The starting design was an 81-residue helical minibinder, modelled with its second and third helices lying against a cytochrome c domain-containing protein from Pseudomonadota.

Target sequence: MSVQFLIRFLTLTVLVAQGAYAQPALLQARSSGEQVYQKVCIACHDSGVAHAPKLGDRTAWAPLIAEGQHVLTGHAWVGVRAMPARGGSAELSLVDFSRAVAFMARSSGANWQDPDAKLLFKIVHEADKRLVQSINEQKAMQRELHRIAKPTR

Starting binder sequence: SEQDAIDEAEFKEVFEEYMHFMRMLRALQQSGEDDEESREKIAELLRKIHAKMDEMEEMFDKNPKLVELFFRLAAEEAAAQ

All structures and outcomes here are model predictions, and experiments might show something different.

The binder's Met53, Met56, Glu57, Phe60, Phe70 and Phe71 gathered around target Phe121. Beside this cluster, binder Glu57 hydrogen-bonded to target His125, and binder Asp61 formed a salt bridge with target Lys118. Earlier in the second helix, Arg39, Leu46 and His50 rested on target Lys139, Val132 and Lys129, respectively. Each round edited the current lead, meaning the best binder so far.

Round 1 combined p.Asp54Gln with p.Val67Phe, and the modelled interface deteriorated. Asp54 had grazed target His125, while Val67 had sat against target Ala117 and Lys118. The variant could not be placed reliably. A phenyl ring may have been too bulky at position 67, but neither edit was tested alone.

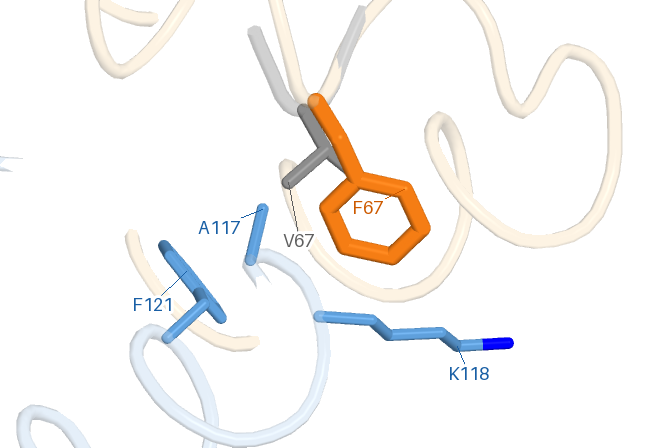
The p.Val67Phe edit is overlaid on the earlier pose, with the old side chain gray, the new one orange, and target Ala117, Lys118 and Phe121 blue. Throughout, dashed lines are the polar contacts of just the one model drawn; the text counts only contacts that most of the models share.

In round 2, p.Glu57Met was predicted to weaken binding. Glutamate had both leaned on target Phe121 and hydrogen-bonded to His125. Methionine offers packing but is a poor hydrogen-bond partner, which may explain why no dependable pose emerged.

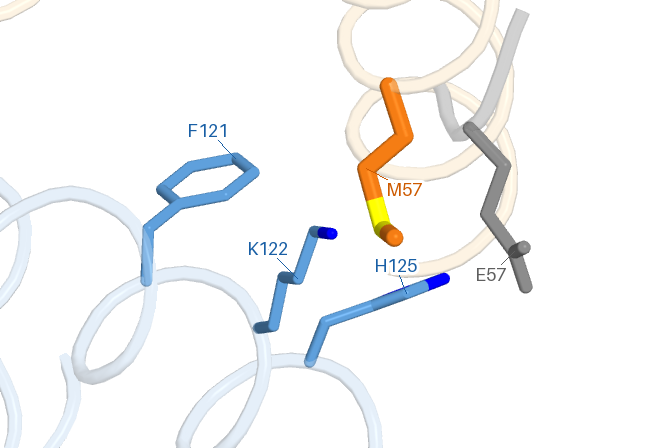
The p.Glu57Met edit is shown with target Phe121, Lys122 and His125.

Round 3 paired p.Phe70Val with p.Phe71Asp, and computed binding went down. Both rings had touched target Phe121, and Phe71 had also reached target Pro24, Leu27, Ala117 and Leu120. The new pose was uncertain. Shrinking one side chain and charging the other probably suited this nonpolar patch poorly.

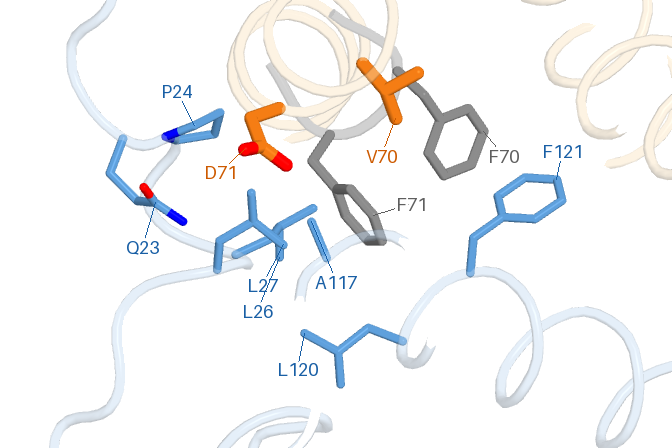
Overlaid on the earlier pose, p.Phe70Val and p.Phe71Asp appear near target Pro24, Leu27, Leu120 and Phe121.

The edit in round 4, p.Arg72Val, was predicted to be harmless, with no real gain. Arginine had rested on target Pro24, whereas valine only brushed Gln23 in a shifted pose. The proline contact therefore seemed dispensable, and the starting design remained the current lead.

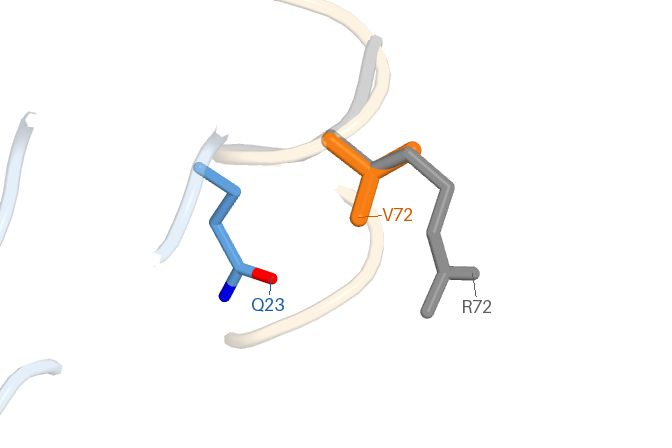
The p.Arg72Val edit is shown by target Gln23, with the old binder overlaid on the new pose.

Round 5 introduced p.Arg39Glu, and the modelled interaction got much stronger. Arginine had lain against target Lys139 and hydrogen-bonded to Gln142. After a shift in pose, glutamate hardly reached Lys139, so direct contacts did not explain the gain. A negative charge plausibly suited the positive neighbourhood of target Lys139 and Arg143 better. This variant became the current lead.

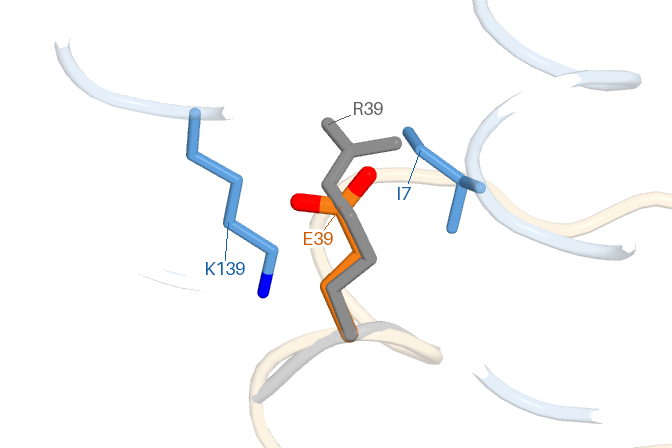
The p.Arg39Glu edit is shown with target Ile7 and Lys139, with the old binder overlaid on the new pose.

With p.Glu39Gly in round 6, computed binding went down sharply. The side chain near target Lys139 was gone, and the binder had no reliable placement. Glycine lacks the negative charge and tends to loosen helices, and either effect could have contributed.

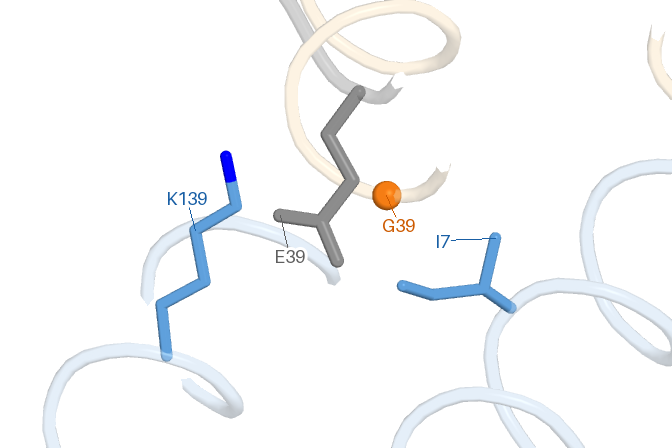
The p.Glu39Gly edit appears with target Ile7 and Lys139.

Round 7 tested p.Asp61Gln, which was predicted to be very harmful. Aspartate had formed the salt bridge to target Lys118. Glutamine is polar but neutral, so although its own contacts were uncertain, the result suggested that the charge mattered.

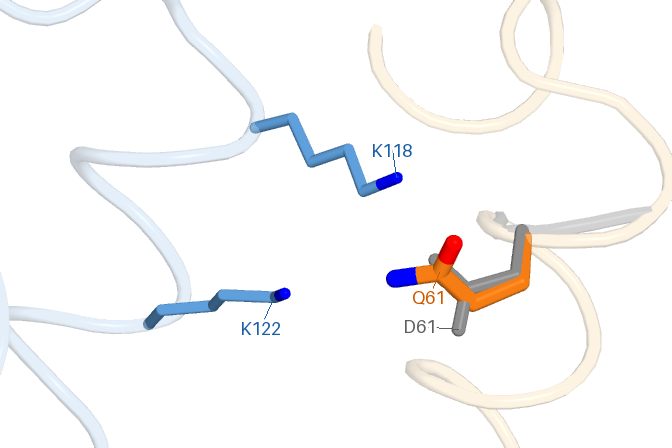
Overlaid on the earlier pose, p.Asp61Gln is shown beside target Lys118 and Lys122.

In round 8, p.Gly32Met and p.Asp54Asn were made together, and the modelled interface deteriorated greatly. Gly32 had occupied a loop with no lasting target contact, and Asp54 had only skimmed target His125. Such sparse contacts, with no trustworthy new pose, left the loss unexplained.

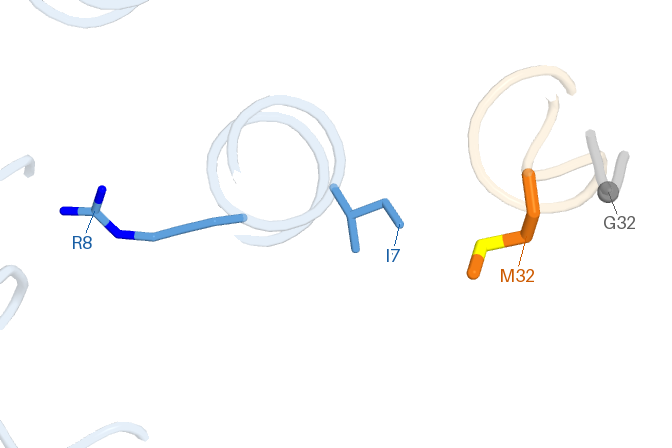
The p.Gly32Met edit is shown with target Ile7 and Arg8.

Round 9 brought p.Gly32Trp and p.His50Phe, and the modelled interaction got weaker. Tryptophan reached target Gln4, Ile7 and Arg8, and binder Arg26 met target Leu15. In the current lead, His50 lay against target His125, Asp128 and Lys129 and hydrogen-bonded to Asp128. Phenylalanine touched Asp128, Lys129 and Val132 but could not make that bond, a loss that may have outweighed the added packing.

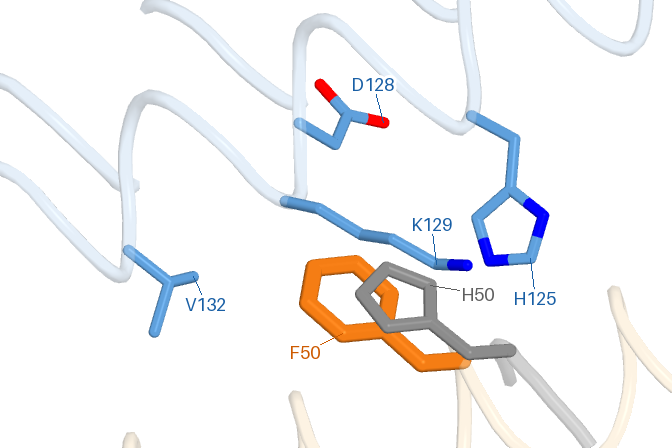
The p.His50Phe edit appears among target His125, Asp128, Lys129 and Val132.

The pairing of p.Asp61Phe and p.Ala75Leu in round 10 was predicted to weaken binding severely. Ala75 had no stable contact in the current lead, and the variant's position was unresolved. Losing the salt bridge to target Lys118 was a likely cause, as in round 7, though the leucine may also have played a part.

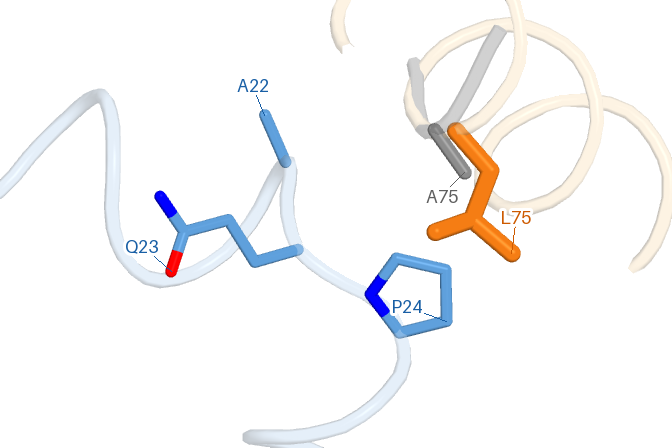
Overlaid on the earlier pose, p.Ala75Leu is shown near target Ala22, Gln23 and Pro24.

Round 11 joined p.Met53Leu to p.Phe70Met, and computed binding went far down. Met53 had touched target Phe121 and His125, and Phe70 had also met Phe121. No convincing pose resulted even though both replacements were hydrophobic, suggesting that shape mattered at one or both positions.

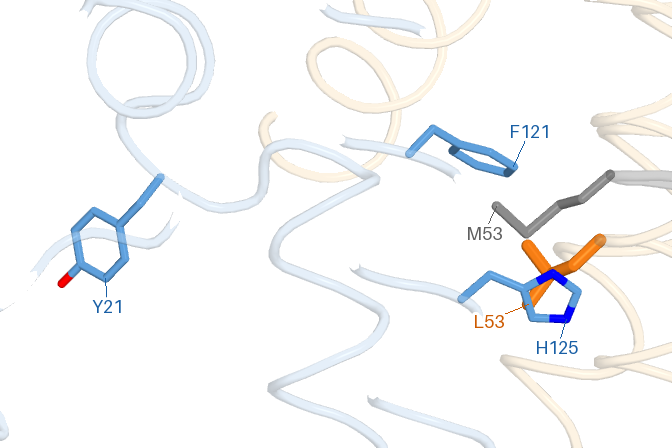
The p.Met53Leu edit is shown with target Tyr21, Phe121 and His125.

In round 12, p.Gln29Arg with p.His50Asn was predicted to be harmful. Position 29, in the first helix, made no lasting contact before or after. Asn50 hydrogen-bonded to target His125 through backbone and touched Lys129, but lacked the bond to Asp128. The shifted pose brought binder Met22 onto target Val14 and bonded binder Asp54 to target His125, apparently without compensating.

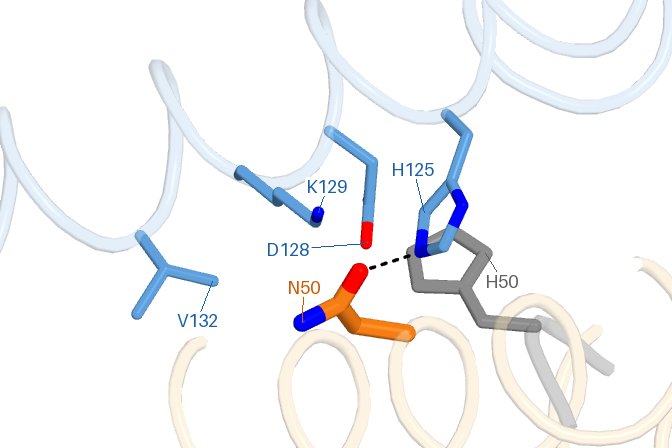
The p.His50Asn edit appears with target His125, Asp128, Lys129 and Val132.

Round 13 tried p.Gly32Ser, and computed binding stayed about level. The pose moved, but neither residue held on to the target, so the loop seemed to tolerate a small polar side chain. The edit was not carried forward.

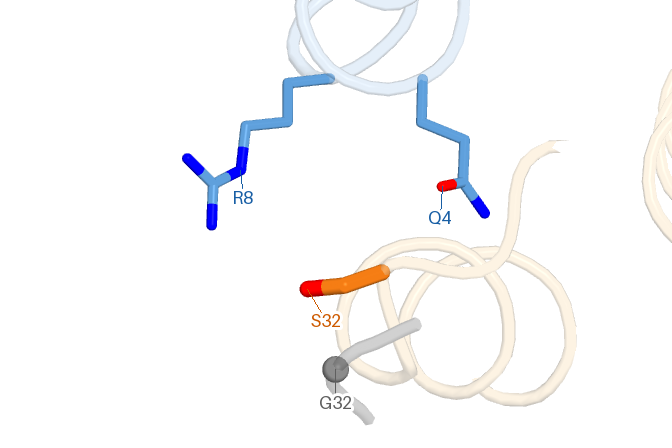
The p.Gly32Ser edit is shown with target Gln4 and Arg8.

After p.Gln29Val and p.Asp54Thr in round 14, the modelled interface deteriorated. Val29 grazed target Thr11, and Thr54 kept only a faint contact with target His125. The binder shifted, setting its Ala74 and Ala78 against target Tyr21 and Ala22. These contacts gave no clear cause, although beta-branched residues such as valine and threonine often fit helices poorly.

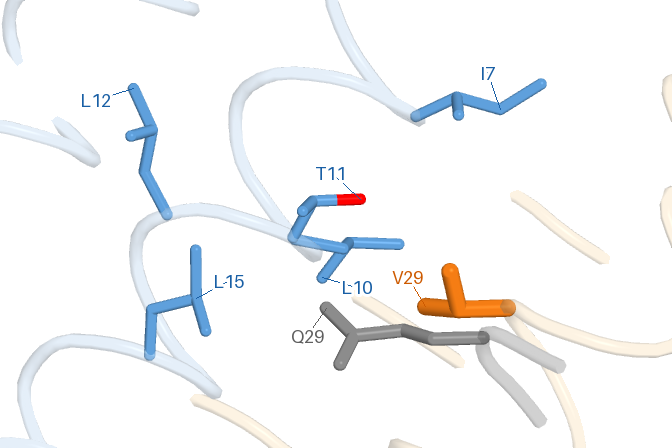
The p.Gln29Val edit appears near target Ile7, Leu10, Thr11, Leu12 and Leu15.

Round 15 combined p.His50Gln and p.Met53Gln, and the modelled interaction got much weaker. The edits replaced both the histidine bonded to target Asp128 and a nonpolar neighbour of target Phe121. Either could have been costly, and the pose was too uncertain to say more.

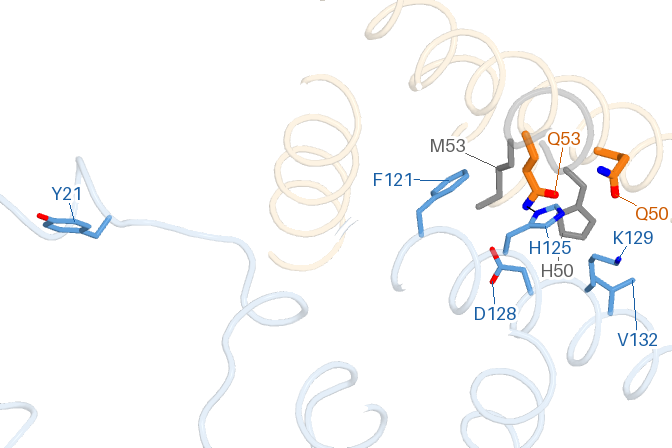
The p.His50Gln and p.Met53Gln edits are shown with target Phe121, His125, Asp128 and Lys129.

Round 16 combined p.Leu46Gln and p.Val67Ala, and the modelled interface improved greatly. Gln46 still lay on target Val132, and Ala67 on target Ala117 and Lys118. The pose shifted, and binder Phe71 regained its starting contact with target Leu120. A smaller residue at 67 may have let the third helix settle better, consistent with round 1, while glutamine may have suited the charged surroundings of Val132. Neither edit could be credited alone, and both joined Glu39 in the current lead.

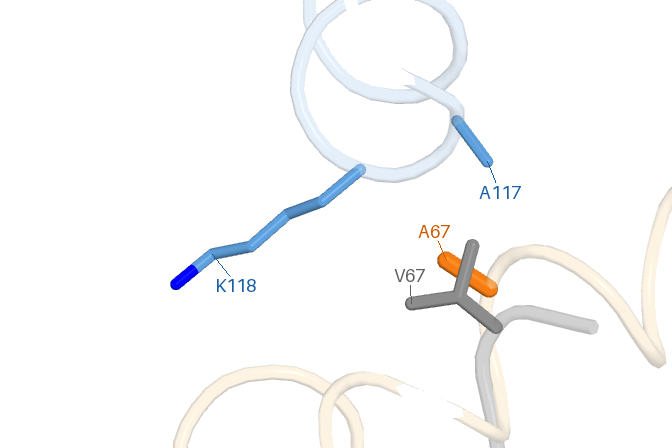
The p.Val67Ala edit is shown against target Ala117 and Lys118.

In round 17, p.Phe70Ile was predicted to weaken binding substantially. Isoleucine still touched target Phe121, and the altered pose added packing between binder Glu57 and target His125. Contact alone seemed insufficient, perhaps because a branched aliphatic group could not reproduce the fit between aromatic rings.

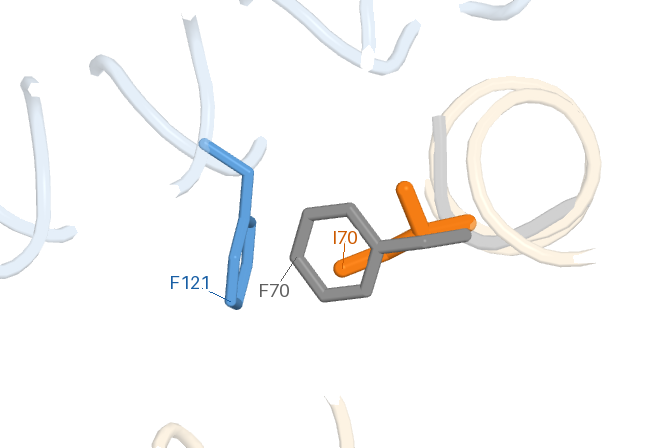
The p.Phe70Ile edit is shown by target Phe121, with the old binder overlaid on the new pose.

Round 18 made p.His50Ala and p.Glu57Trp, and computed binding went down steeply. Ala50 scarcely reached target His125, while Trp57 spread over target Lys118, Phe121 and Lys122. The old side chains' hydrogen bonds to target Asp128 and His125 were gone. That loss probably outweighed a new bond from binder Asp54 to target His125 and new packing of binder Glu68 and Phe71 on target Leu27 and Val124.

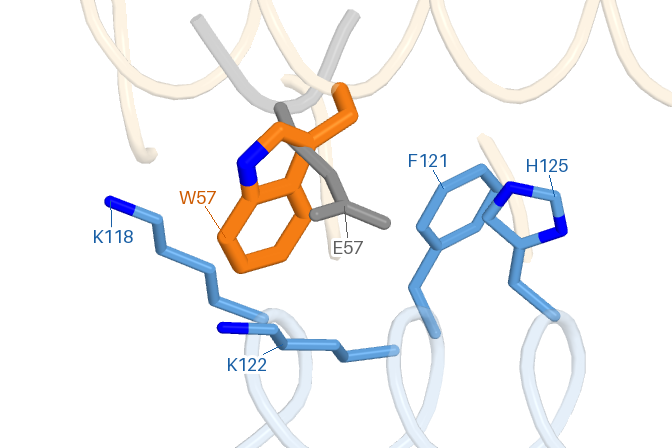
The p.Glu57Trp edit appears with target Lys118, Phe121, Lys122 and His125.

The best design overall came from round 16. It carried p.Arg39Glu, p.Leu46Gln and p.Val67Ala, had a confidently modelled interface, and was predicted to bind far better than the start.

Final binder sequence: SEQDAIDEAEFKEVFEEYMHFMRMLRALQQSGEDDEESEEKIAELQRKIHAKMDEMEEMFDKNPKLAELFFRLAAEEAAAQ

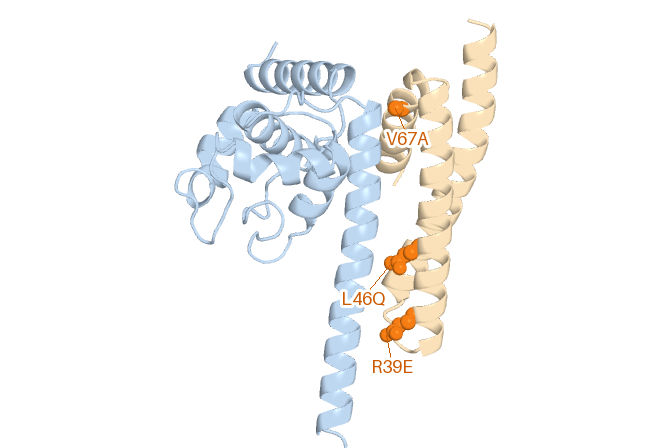
The whole final complex is shown with the target pale blue, the binder pale orange, and the side chains from p.Arg39Glu, p.Leu46Gln and p.Val67Ala as orange spheres.

Against this target, the predictions favored a hydrophobic cluster of binder Met53, Met56, Phe60, Phe70 and Phe71 around target Phe121, with an aromatic ring at position 70. Beside it they favored matched polar partners: binder His50 for target Asp128, Glu57 for target His125, and Asp61 for target Lys118. They also preferred glutamate at binder position 39 and, as a pair, glutamine at 46 with a small alanine at 67. Designs fared worse with arginine or glycine at 39, a neutral residue at 57 or 61, or a reshaped or more polar hydrophobic cluster. Every variant that replaced His50 also lost ground, though each carried a second edit, and extra contacts elsewhere did not make up the difference.